Designing an antibody against a PrcB C-terminal domain protein

The surface covered by this antibody combines a helix, parts of strands and several loops, with both acidic and basic side chains. It belongs to a PrcB C-terminal domain-containing protein from Eubacteriales.

Target sequence: MRHFYRMMTVIILTCIMLCGCSKENPPDKIADTDFTVITGSDIPEELQSLINERKKNPFSLTFTDQSYLYVVRGYGKQSCGGYKITVNDFCKREDGLYFDTELFGPKSDNPDERSSYPYIVIKTEYVDLPVSFSK

Starting antibody variable domains: VH: EVKLVESGGDLVKPGGSLKLSCAASGFTFSLWTMSWVRQTPDKRLEWVATIDNDGSDIYYPDSVKGRFTISRDNAKNTLYLQIDSLKSEDTAIYFCARDWEEYSLEYWGQGTSVTVSS VL: DIVMTQSPATLSVTPGDRVSLSCRASQTISPLLHWYQQKSHESPRLLIKFASVRASGIPSRFSGSGSGSDFTLSINSVEPEDVGVYYCQNAYSLPLTFGGGTKLEIK

Predicted complex (target, then binder):
Amino acid sequence: MRHFYRMMTVIILTCIMLCGCSKENPPDKIADTDFTVITGSDIPEELQSLINERKKNPFSLTFTDQSYLYVVRGYGKQSCGGYKITVNDFCKREDGLYFDTELFGPKSDNPDERSSYPYIVIKTEYVDLPVSFSK
Amino acid sequence: EVKLVESGGDLVKPGGSLKLSCAASGFTFSLWTMSWVRQTPDKRLEWVATIDNDGSDIYYPDSVKGRFTISRDNAKNTLYLQIDSLKSEDTAIYFCARDWEEYSLEYWGQGTSVTVSS
Amino acid sequence: DIVMTQSPATLSVTPGDRVSLSCRASQTISPLLHWYQQKSHESPRLLIKFASVRASGIPSRFSGSGSGSDFTLSINSVEPEDVGVYYCQNAYSLPLTFGGGTKLEIK
């Protein structure tokens, strides 16, 4: 009974250590990737429809019209307005593209009572690479 | 070409009611947040209502809340504003506008005139 | 409610002048401020969004600047077609509020 229980504990600890090591070594950045932030009617209608279906919850998606790659990050429903999304980085690494964004706000002593659905859309030249999104 | 055409403005007595319409064309209406903004005779602009693309979020200022009702019919590409219990301060040109998610009003209609007079 | 105060109320200029229109909010709202132009007998037209970003199709002579609660719309070289009223708009919090406008006219 005690020997079996001690063996299971060692196995669990070993698995935890292995999982932790894989998180700390992303591939090195090869290059910054050019992009354009697009808004409003510049967003393809099919893409806008997909965004509208998902925007109430946090989401990430990619879309292509065969000329461009579109990359979208949404932060879901917020209880007020005044949020801003900043692109910290959009770059190529050995295993694909990385889209690093951050949600800021709101800074207010008078909270806004409107709902908002912060999302950002970028457009870049088409490339058949996977996109990884920041947390 | 984006086109917004308001209609239904009229001369009405205080306490009356009116329903304004905004016919949309040149874009996929059901994807867009829409707003109503009015311009009073002194040329001041006042926001009066916003409705999101599917009607699930609706906002009004306190000055019109309870009297004004914004709605949309996405099958007919039409935005509406029901105006009840009309007051003299409701006299204005009423514009519909396409409002994208950051409250910038990209496209405006030509407006419809509402006059409230005894 | 956020009060938007514009000055001057009227600005008379000669074509080619550089002009600046002031908008002040009653609290910090940067960058959630938009500018509109309204020509005689026309609807308002979006000029500048987020204090400094020109809307699509707006000539490069128009620019916006400012931070905190103080904002400026600049016209580098006024043209006769720029005659009209210019409004700033709070987009920071509800209710959405507009300034009283600055009328631009040619001498």

Nothing here is measured in the laboratory: structures and binding effects are both computational predictions. Numbering runs sequentially along each chain rather than following an antibody scheme. Antibody residues are labelled heavy or light, and all others belong to the target. Each trial mutates the parent sequence, the best design up to that point.

1. The first trial pairs heavy W32H with heavy Y59D, in the binding loops CDR-H1 and CDR-H2. The starting antibody cannot be placed reliably on the target, so the contacts of these aromatic residues are unknown. Predicted binding is weaker, and both mutations are dropped. The variant's placement is also uncertain, leaving no structural explanation.

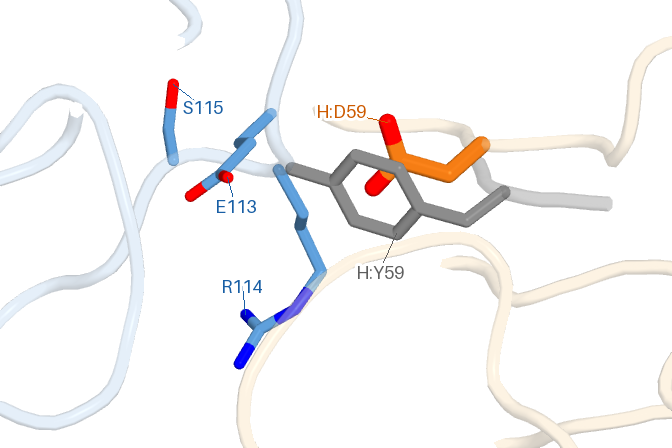
Heavy Y59D is shown with the old side chain in gray, the new one in orange, and target E113, R114 and S115 in blue. Dashes in these pictures mark polar contacts in a single prediction; some don't hold up in repeat predictions, and the text doesn't count them.

2. Heavy F27W enlarges a ring in CDR-H1, while heavy D57T removes a charge from CDR-H2. Neither original residue has known partners. The variant is predicted to bind worse and is set aside. It still has no dependable position on the target from which to infer a cause.

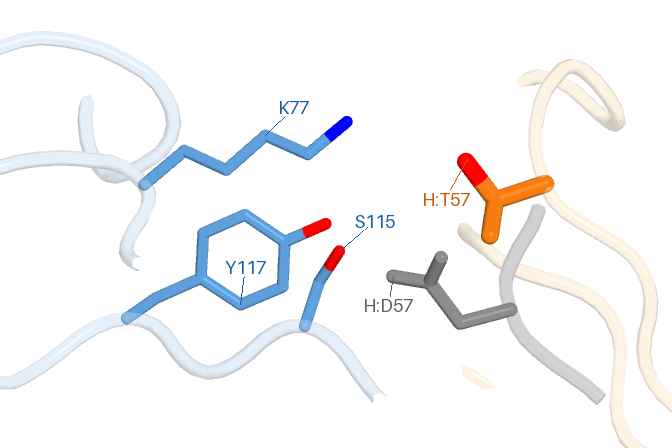
Heavy D57T appears with target K77, S115 and Y117.

3. Heavy L31V, heavy W100Y and light P31D alter CDR-H1, CDR-H3 and CDR-L1, again at positions with unknown contacts. Predicted binding is stronger, and all three enter the parent sequence. An interface can now be read. Heavy V31 rests against S49, N52 and E53, and its backbone hydrogen-bonds to N52. Heavy Y100 lies against G40 and hydrogen-bonds to its backbone, while light D31 has no consistent partner. The smaller heavy-chain residues may fit more easily, but no mutation can be credited alone.

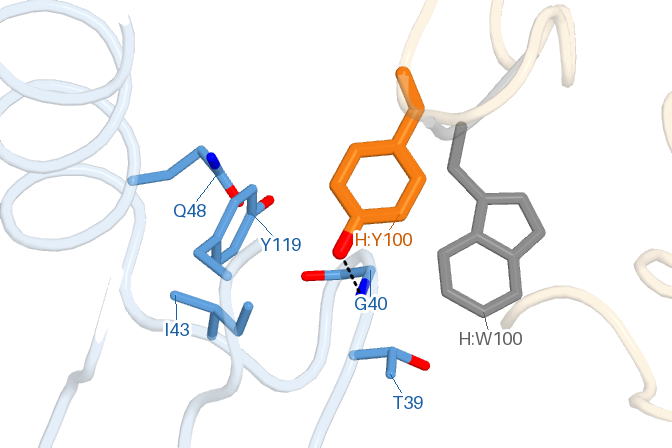
Heavy W100Y is drawn with target T39, G40, I43, Q48 and Y119.

4. Heavy D57E lengthens one acidic side chain and heavy E101D shortens another. Heavy D57 forms a salt bridge with K77 and a hydrogen bond to Y117; heavy E101 makes no lasting contact. This pair is predicted to bind better and is kept. Heavy E57 retains only the salt bridge, but heavy D101 pairs with K55 and both touches and hydrogen-bonds to Y119. Charge is unchanged, so carboxylate placement probably matters, though the two effects are not separated.

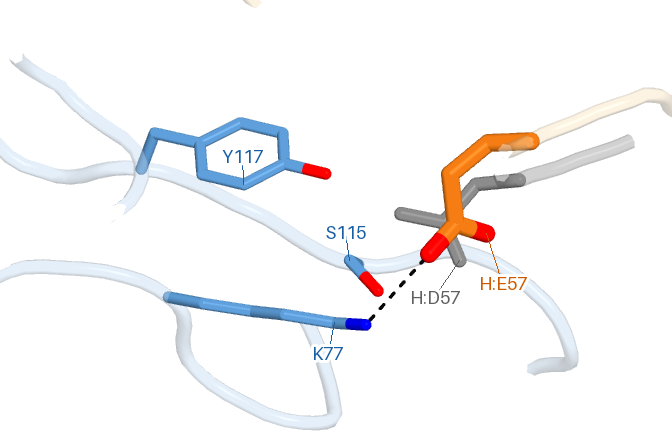
Heavy D57E is shown with target K77, S115 and Y117.

5. Light L94A trims a CDR-L3 leucine that lies against E113 and R114. Predicted binding is about the same, so the parent sequence stays. The alanine only grazes D112, and heavy Y100 loses a hydrogen bond to Q48. The leucine's packing apparently contributes little here.

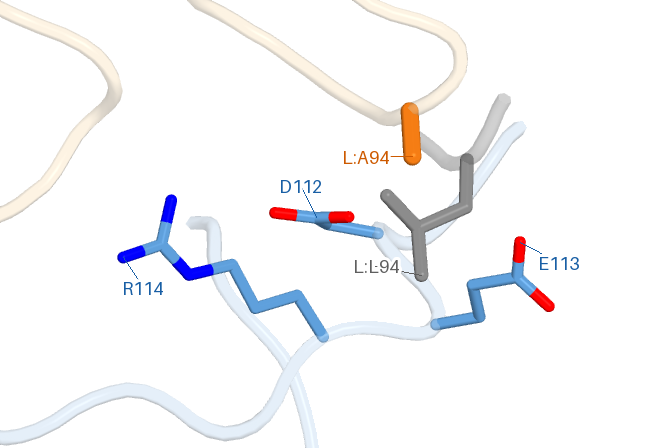
Light L94A appears with target D112, E113 and R114.

6. Light S30D adds a negative charge to CDR-L1, replacing a serine with no regular target partner. The result is stronger predicted binding, and the mutation is carried forward. Light D30 hydrogen-bonds to S108. Elsewhere, light D31 gains a salt bridge with K84, light S56 bonds to the S41 backbone and light Y92 meets P111, while heavy Y59 leaves R114 and heavy R98 loses its salt bridge with E45. The benefit may come from this wider resettling as much as from the aspartate's own bond.

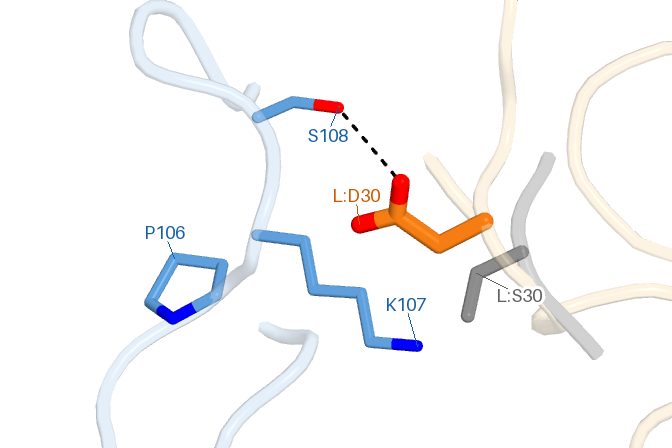
Light S30D is drawn with target P106, K107 and S108.

7. Light L32D and light L94F replace leucines, the first lying against G81 and G82, the second against R114. The design is predicted to bind worse and is not kept. Light D32 finds no stable partner, while light F94 still meets R114. The light S56 and light Y92 contacts just gained disappear, although heavy R98 regains E45. Giving up packing for an unpaired charge is a plausible cost in this pose.

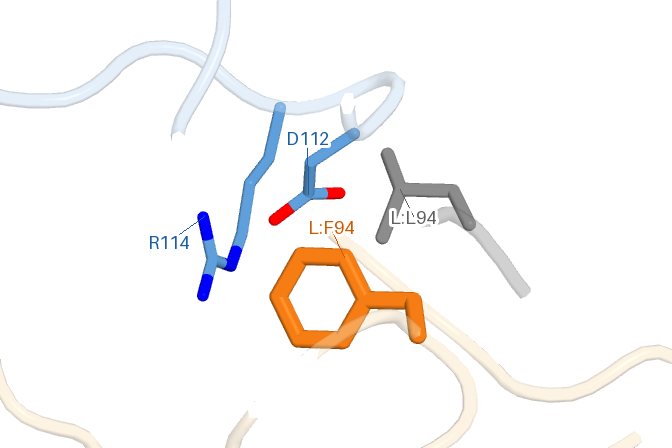
Light L94F is shown with target D112 and R114.

8. Light L32D now comes with heavy E102G. In the parent sequence, light L32 touches G81 and G82, and heavy E102 forms a salt bridge with R114. Predicted binding is stronger, and both are adopted. The antibody shifts, and light D32 now forms a salt bridge with K84. Heavy G102 has no persistent contact; heavy T28 gains packing and hydrogen bonds with E45 as heavy V31 loses its packing against S49, N52 and E53. The glycine may permit a pose in which the new aspartate finds a partner, suggesting that a mutation's value depends on its context.

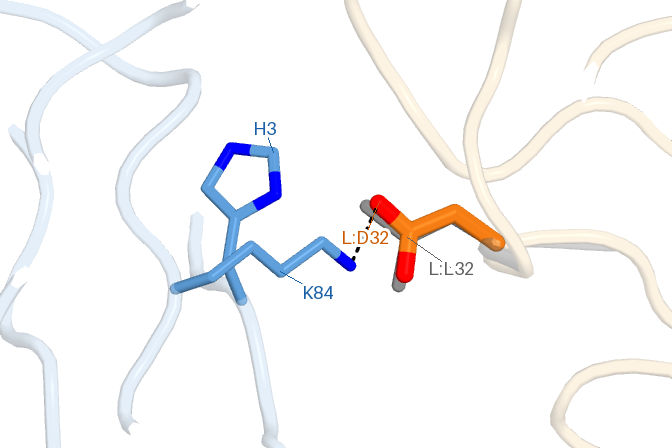
Light L32D appears with target H3 and K84, with the old binder laid onto the new pose.

9. Heavy D101E, light D31P and light D32L restore three starting residues. Heavy D101 engages K55 and Y119, and both light-chain aspartates pair with K84. Predicted binding is much weaker, so the aspartates stay. Neither light P31 nor light L32 holds a target contact. Heavy E101 bonds to Y119 and pairs with R6, while the pose shifts and heavy T28 leaves E45. Losing the charge pairing around K84 is a likely contributor, though it is not tested alone.

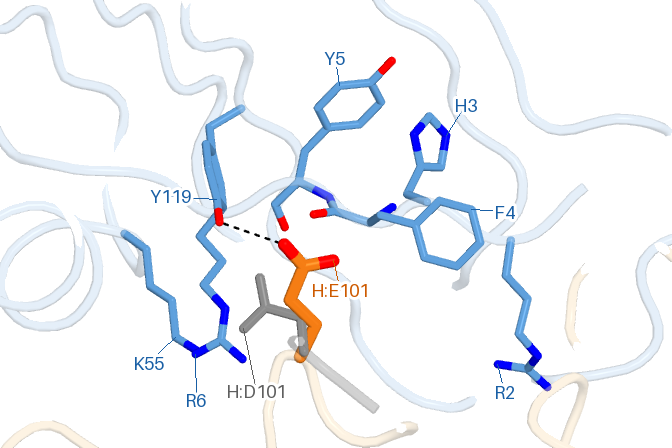
Heavy D101E is drawn with target residues including R6, K55 and Y119.

10. Heavy R98Y and heavy S104T both change CDR-H3. The arginine only brushes S41, and the serine has no consistent contact. The variant is predicted to bind far worse and is discarded. Neither new residue engages the target. Heavy E106 gains a hydrogen bond to S41, but heavy T28 and heavy V31 lose packing against E45, and heavy Y100 loses its bond to Y119. One or both original residues may support the loop's shape.

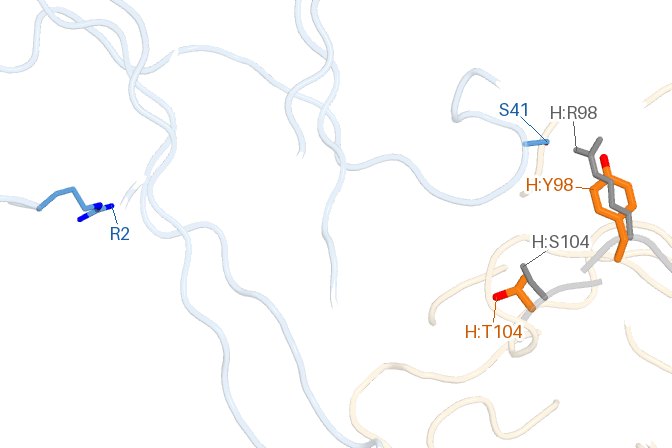
Heavy R98Y and heavy S104T are shown with target R2 and S41.

11. Light D30L puts a hydrophobic side chain in place of an aspartate that now touches K84 and forms a salt bridge with K107. There is little change in predicted binding, and light D30 remains. The leucine lies against both lysines, while light Y92 gains contact with G82 and a hydrogen bond to the K107 backbone. Lysine has a long hydrocarbon stem, so added packing may offset the lost charge pair.

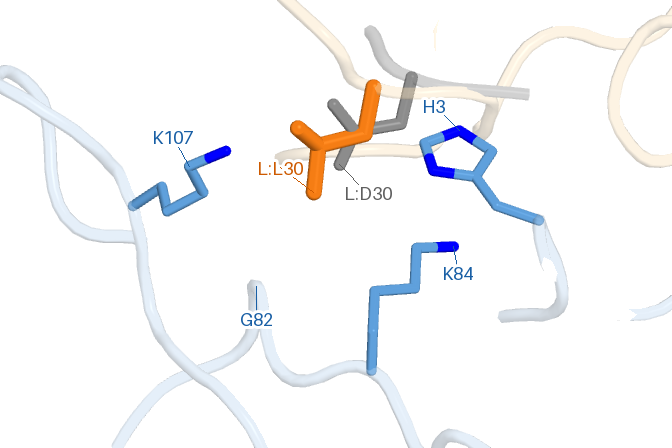
Light D30L appears with target H3, G82, K84 and K107.

12. Light K49S shortens a framework lysine that hydrogen-bonds to the side chain and backbone of T39 and forms a salt bridge with D42. Predicted binding weakens, and the lysine is retained. Serine makes none of these contacts, and CDR-H1 loses packing against E45 and Q48. It probably lacks both the reach and the charge this site favors.

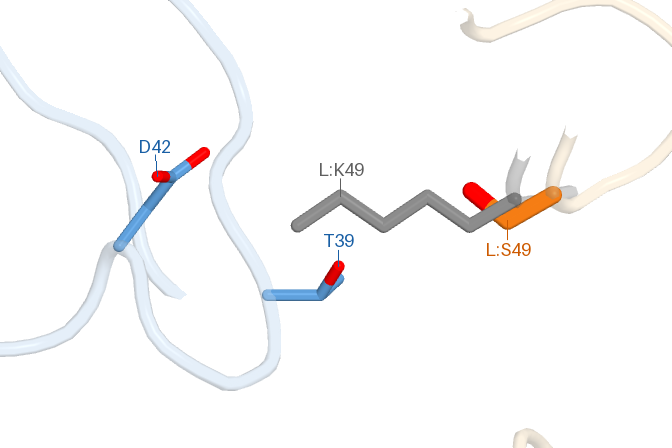
Light K49S is drawn with target T39 and D42.

13. Heavy Y103S is combined with light L94F. Heavy Y103 has no regular target partner; light L94 touches R114 and hydrogen-bonds through its backbone to D112. The combination is predicted to bind better and becomes the parent sequence. Heavy S103 also lacks a partner, light F94 keeps the leucine's contacts, and light Y92 gains packing against G82. An aromatic ring can suit arginine, but these small differences do not clearly explain the gain or assign it to either mutation.

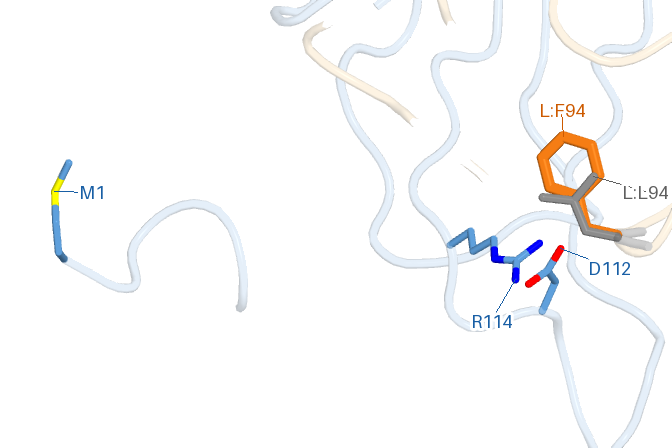
Light L94F is shown with target M1, D112 and R114.

14. Heavy V31S, heavy W32S and heavy N53H change residues facing the target helix. Heavy V31 touches E45 and Q48 and bonds through its backbone to N52. Heavy W32 lies against G40 and Q48 and hydrogen-bonds to E45, while heavy N53 grazes N52. Predicted binding is far weaker, and none is kept. Heavy S31 meets S49 and keeps the backbone bond, and heavy H53 touches N52, but heavy S32 has no lasting contact and heavy T28 leaves E45. New salt bridges, from heavy D52 to K55 and heavy R98 to E45, apparently cannot replace the lost fit of CDR-H1.

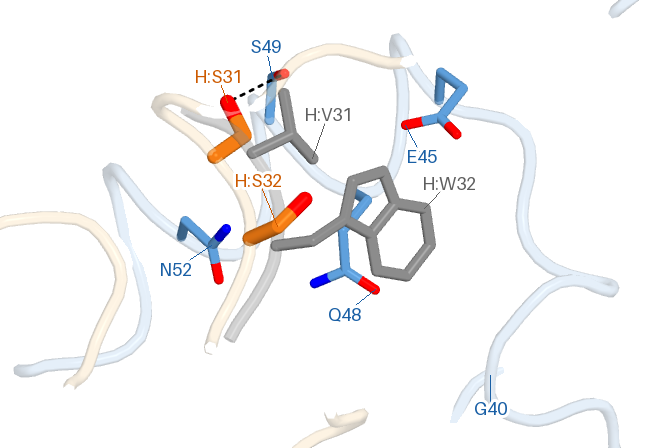
Heavy V31S and heavy W32S appear with target G40, E45, Q48, S49 and N52.

15. Light S93A removes the hydroxyl from a CDR-L3 residue resting against D112. The variant is predicted to bind about as well, leaving the parent sequence unchanged. Alanine preserves the contact, and the heavy G102 backbone gains a hydrogen bond to R114. The hydroxyl seems dispensable.

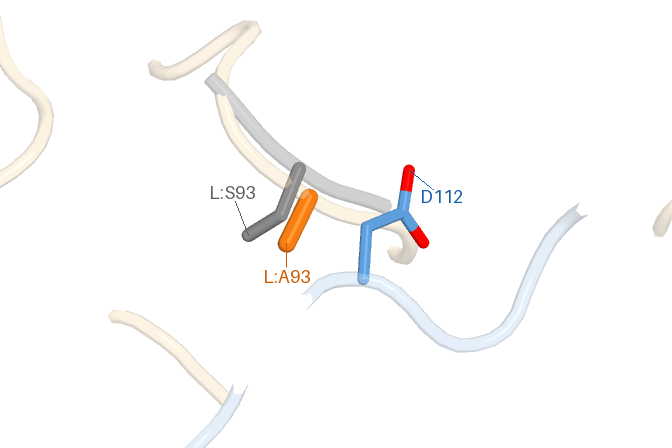
Light S93A is drawn with target D112.

16. Light K49L substitutes a nonpolar side chain for the lysine bonded to T39 and D42. Much weaker predicted binding follows, and the mutation is dropped. Leucine holds no target contact, the pose shifts, and heavy T28 loses E45, although heavy D52 and heavy D54 gain salt bridges with K56. Together with the serine result, this suggests that the site needs lysine's charged, hydrogen-bonding tip, which hydrophobic bulk cannot replace.

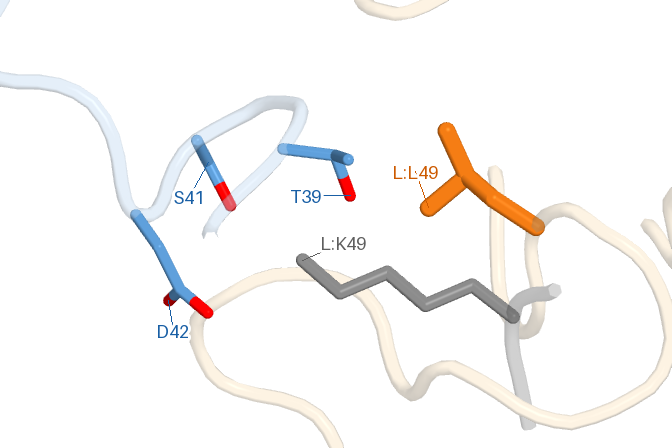
Light K49L is shown with target T39, S41 and D42.

17. Heavy E57M and light F50M introduce methionines. Heavy E57 now touches and hydrogen-bonds to Y117, and light F50, in CDR-L2, lies against T39. The pair is predicted to bind worse and is left out. Heavy M57 only skims Y117, light M50 only skims K84, and heavy D101 loses its hold on Y119. Methionine offers neither a carboxylate nor a flat ring, and either loss could matter.

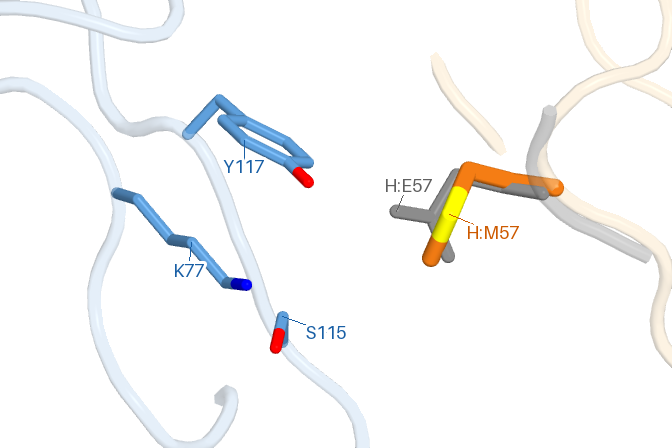
Heavy E57M appears with target K77, S115 and Y117.

The best design overall comes from trial 13. It has a confidently modelled interface and is predicted to bind far better than the start. It carries heavy-chain mutations L31V, D57E, W100Y, E101D, E102G and Y103S, and light-chain mutations S30D, P31D, L32D and L94F.

Final sequence: VH: EVKLVESGGDLVKPGGSLKLSCAASGFTFSVWTMSWVRQTPDKRLEWVATIDNDGSEIYYPDSVKGRFTISRDNAKNTLYLQIDSLKSEDTAIYFCARDYDGSSLEYWGQGTSVTVSS VL: DIVMTQSPATLSVTPGDRVSLSCRASQTIDDDLHWYQQKSHESPRLLIKFASVRASGIPSRFSGSGSGSDFTLSINSVEPEDVGVYYCQNAYSFPLTFGGGTKLEIK

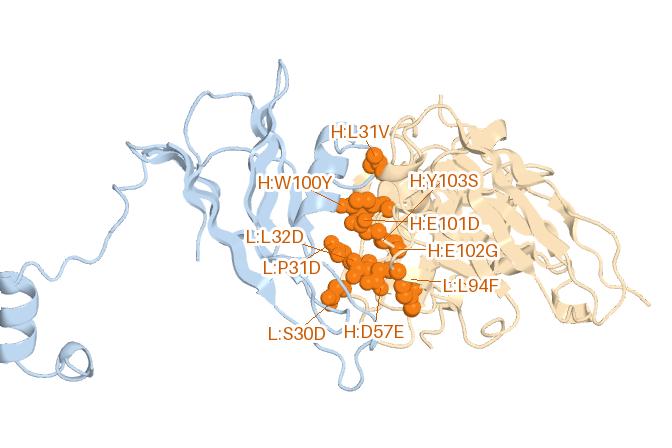
The final complex shows the target in pale blue and the antibody in pale orange, with side chains that differ from the start as orange spheres.

The predictions favor a long, positively charged side chain at light 49, facing T39 and D42; this preference has the clearest support from single mutations. They also favor aspartates at light 31 and 32 around K84. Along the helix and the loop before it, the preferred set is hydrogen-bonding heavy T28, compact hydrophobic heavy V31, and aromatic heavy W32, heavy Y100 and light F50. Acidic heavy E57 and heavy D101 bond to Y117 and Y119 respectively, while the rings of heavy Y59 and light F94 meet R114. These latter preferences rest on grouped mutations or modelled contacts alone, so they are less certain.

Light 30 tolerates leucine and light 93 tolerates alanine. The predictions disfavor serine or leucine at light 49, along with combinations that strip bulk from CDR-H1, remove the acids around K84, put methionines at heavy 57 and light 50, or replace heavy R98 and heavy S104 together, even though that pair makes little direct contact with the target.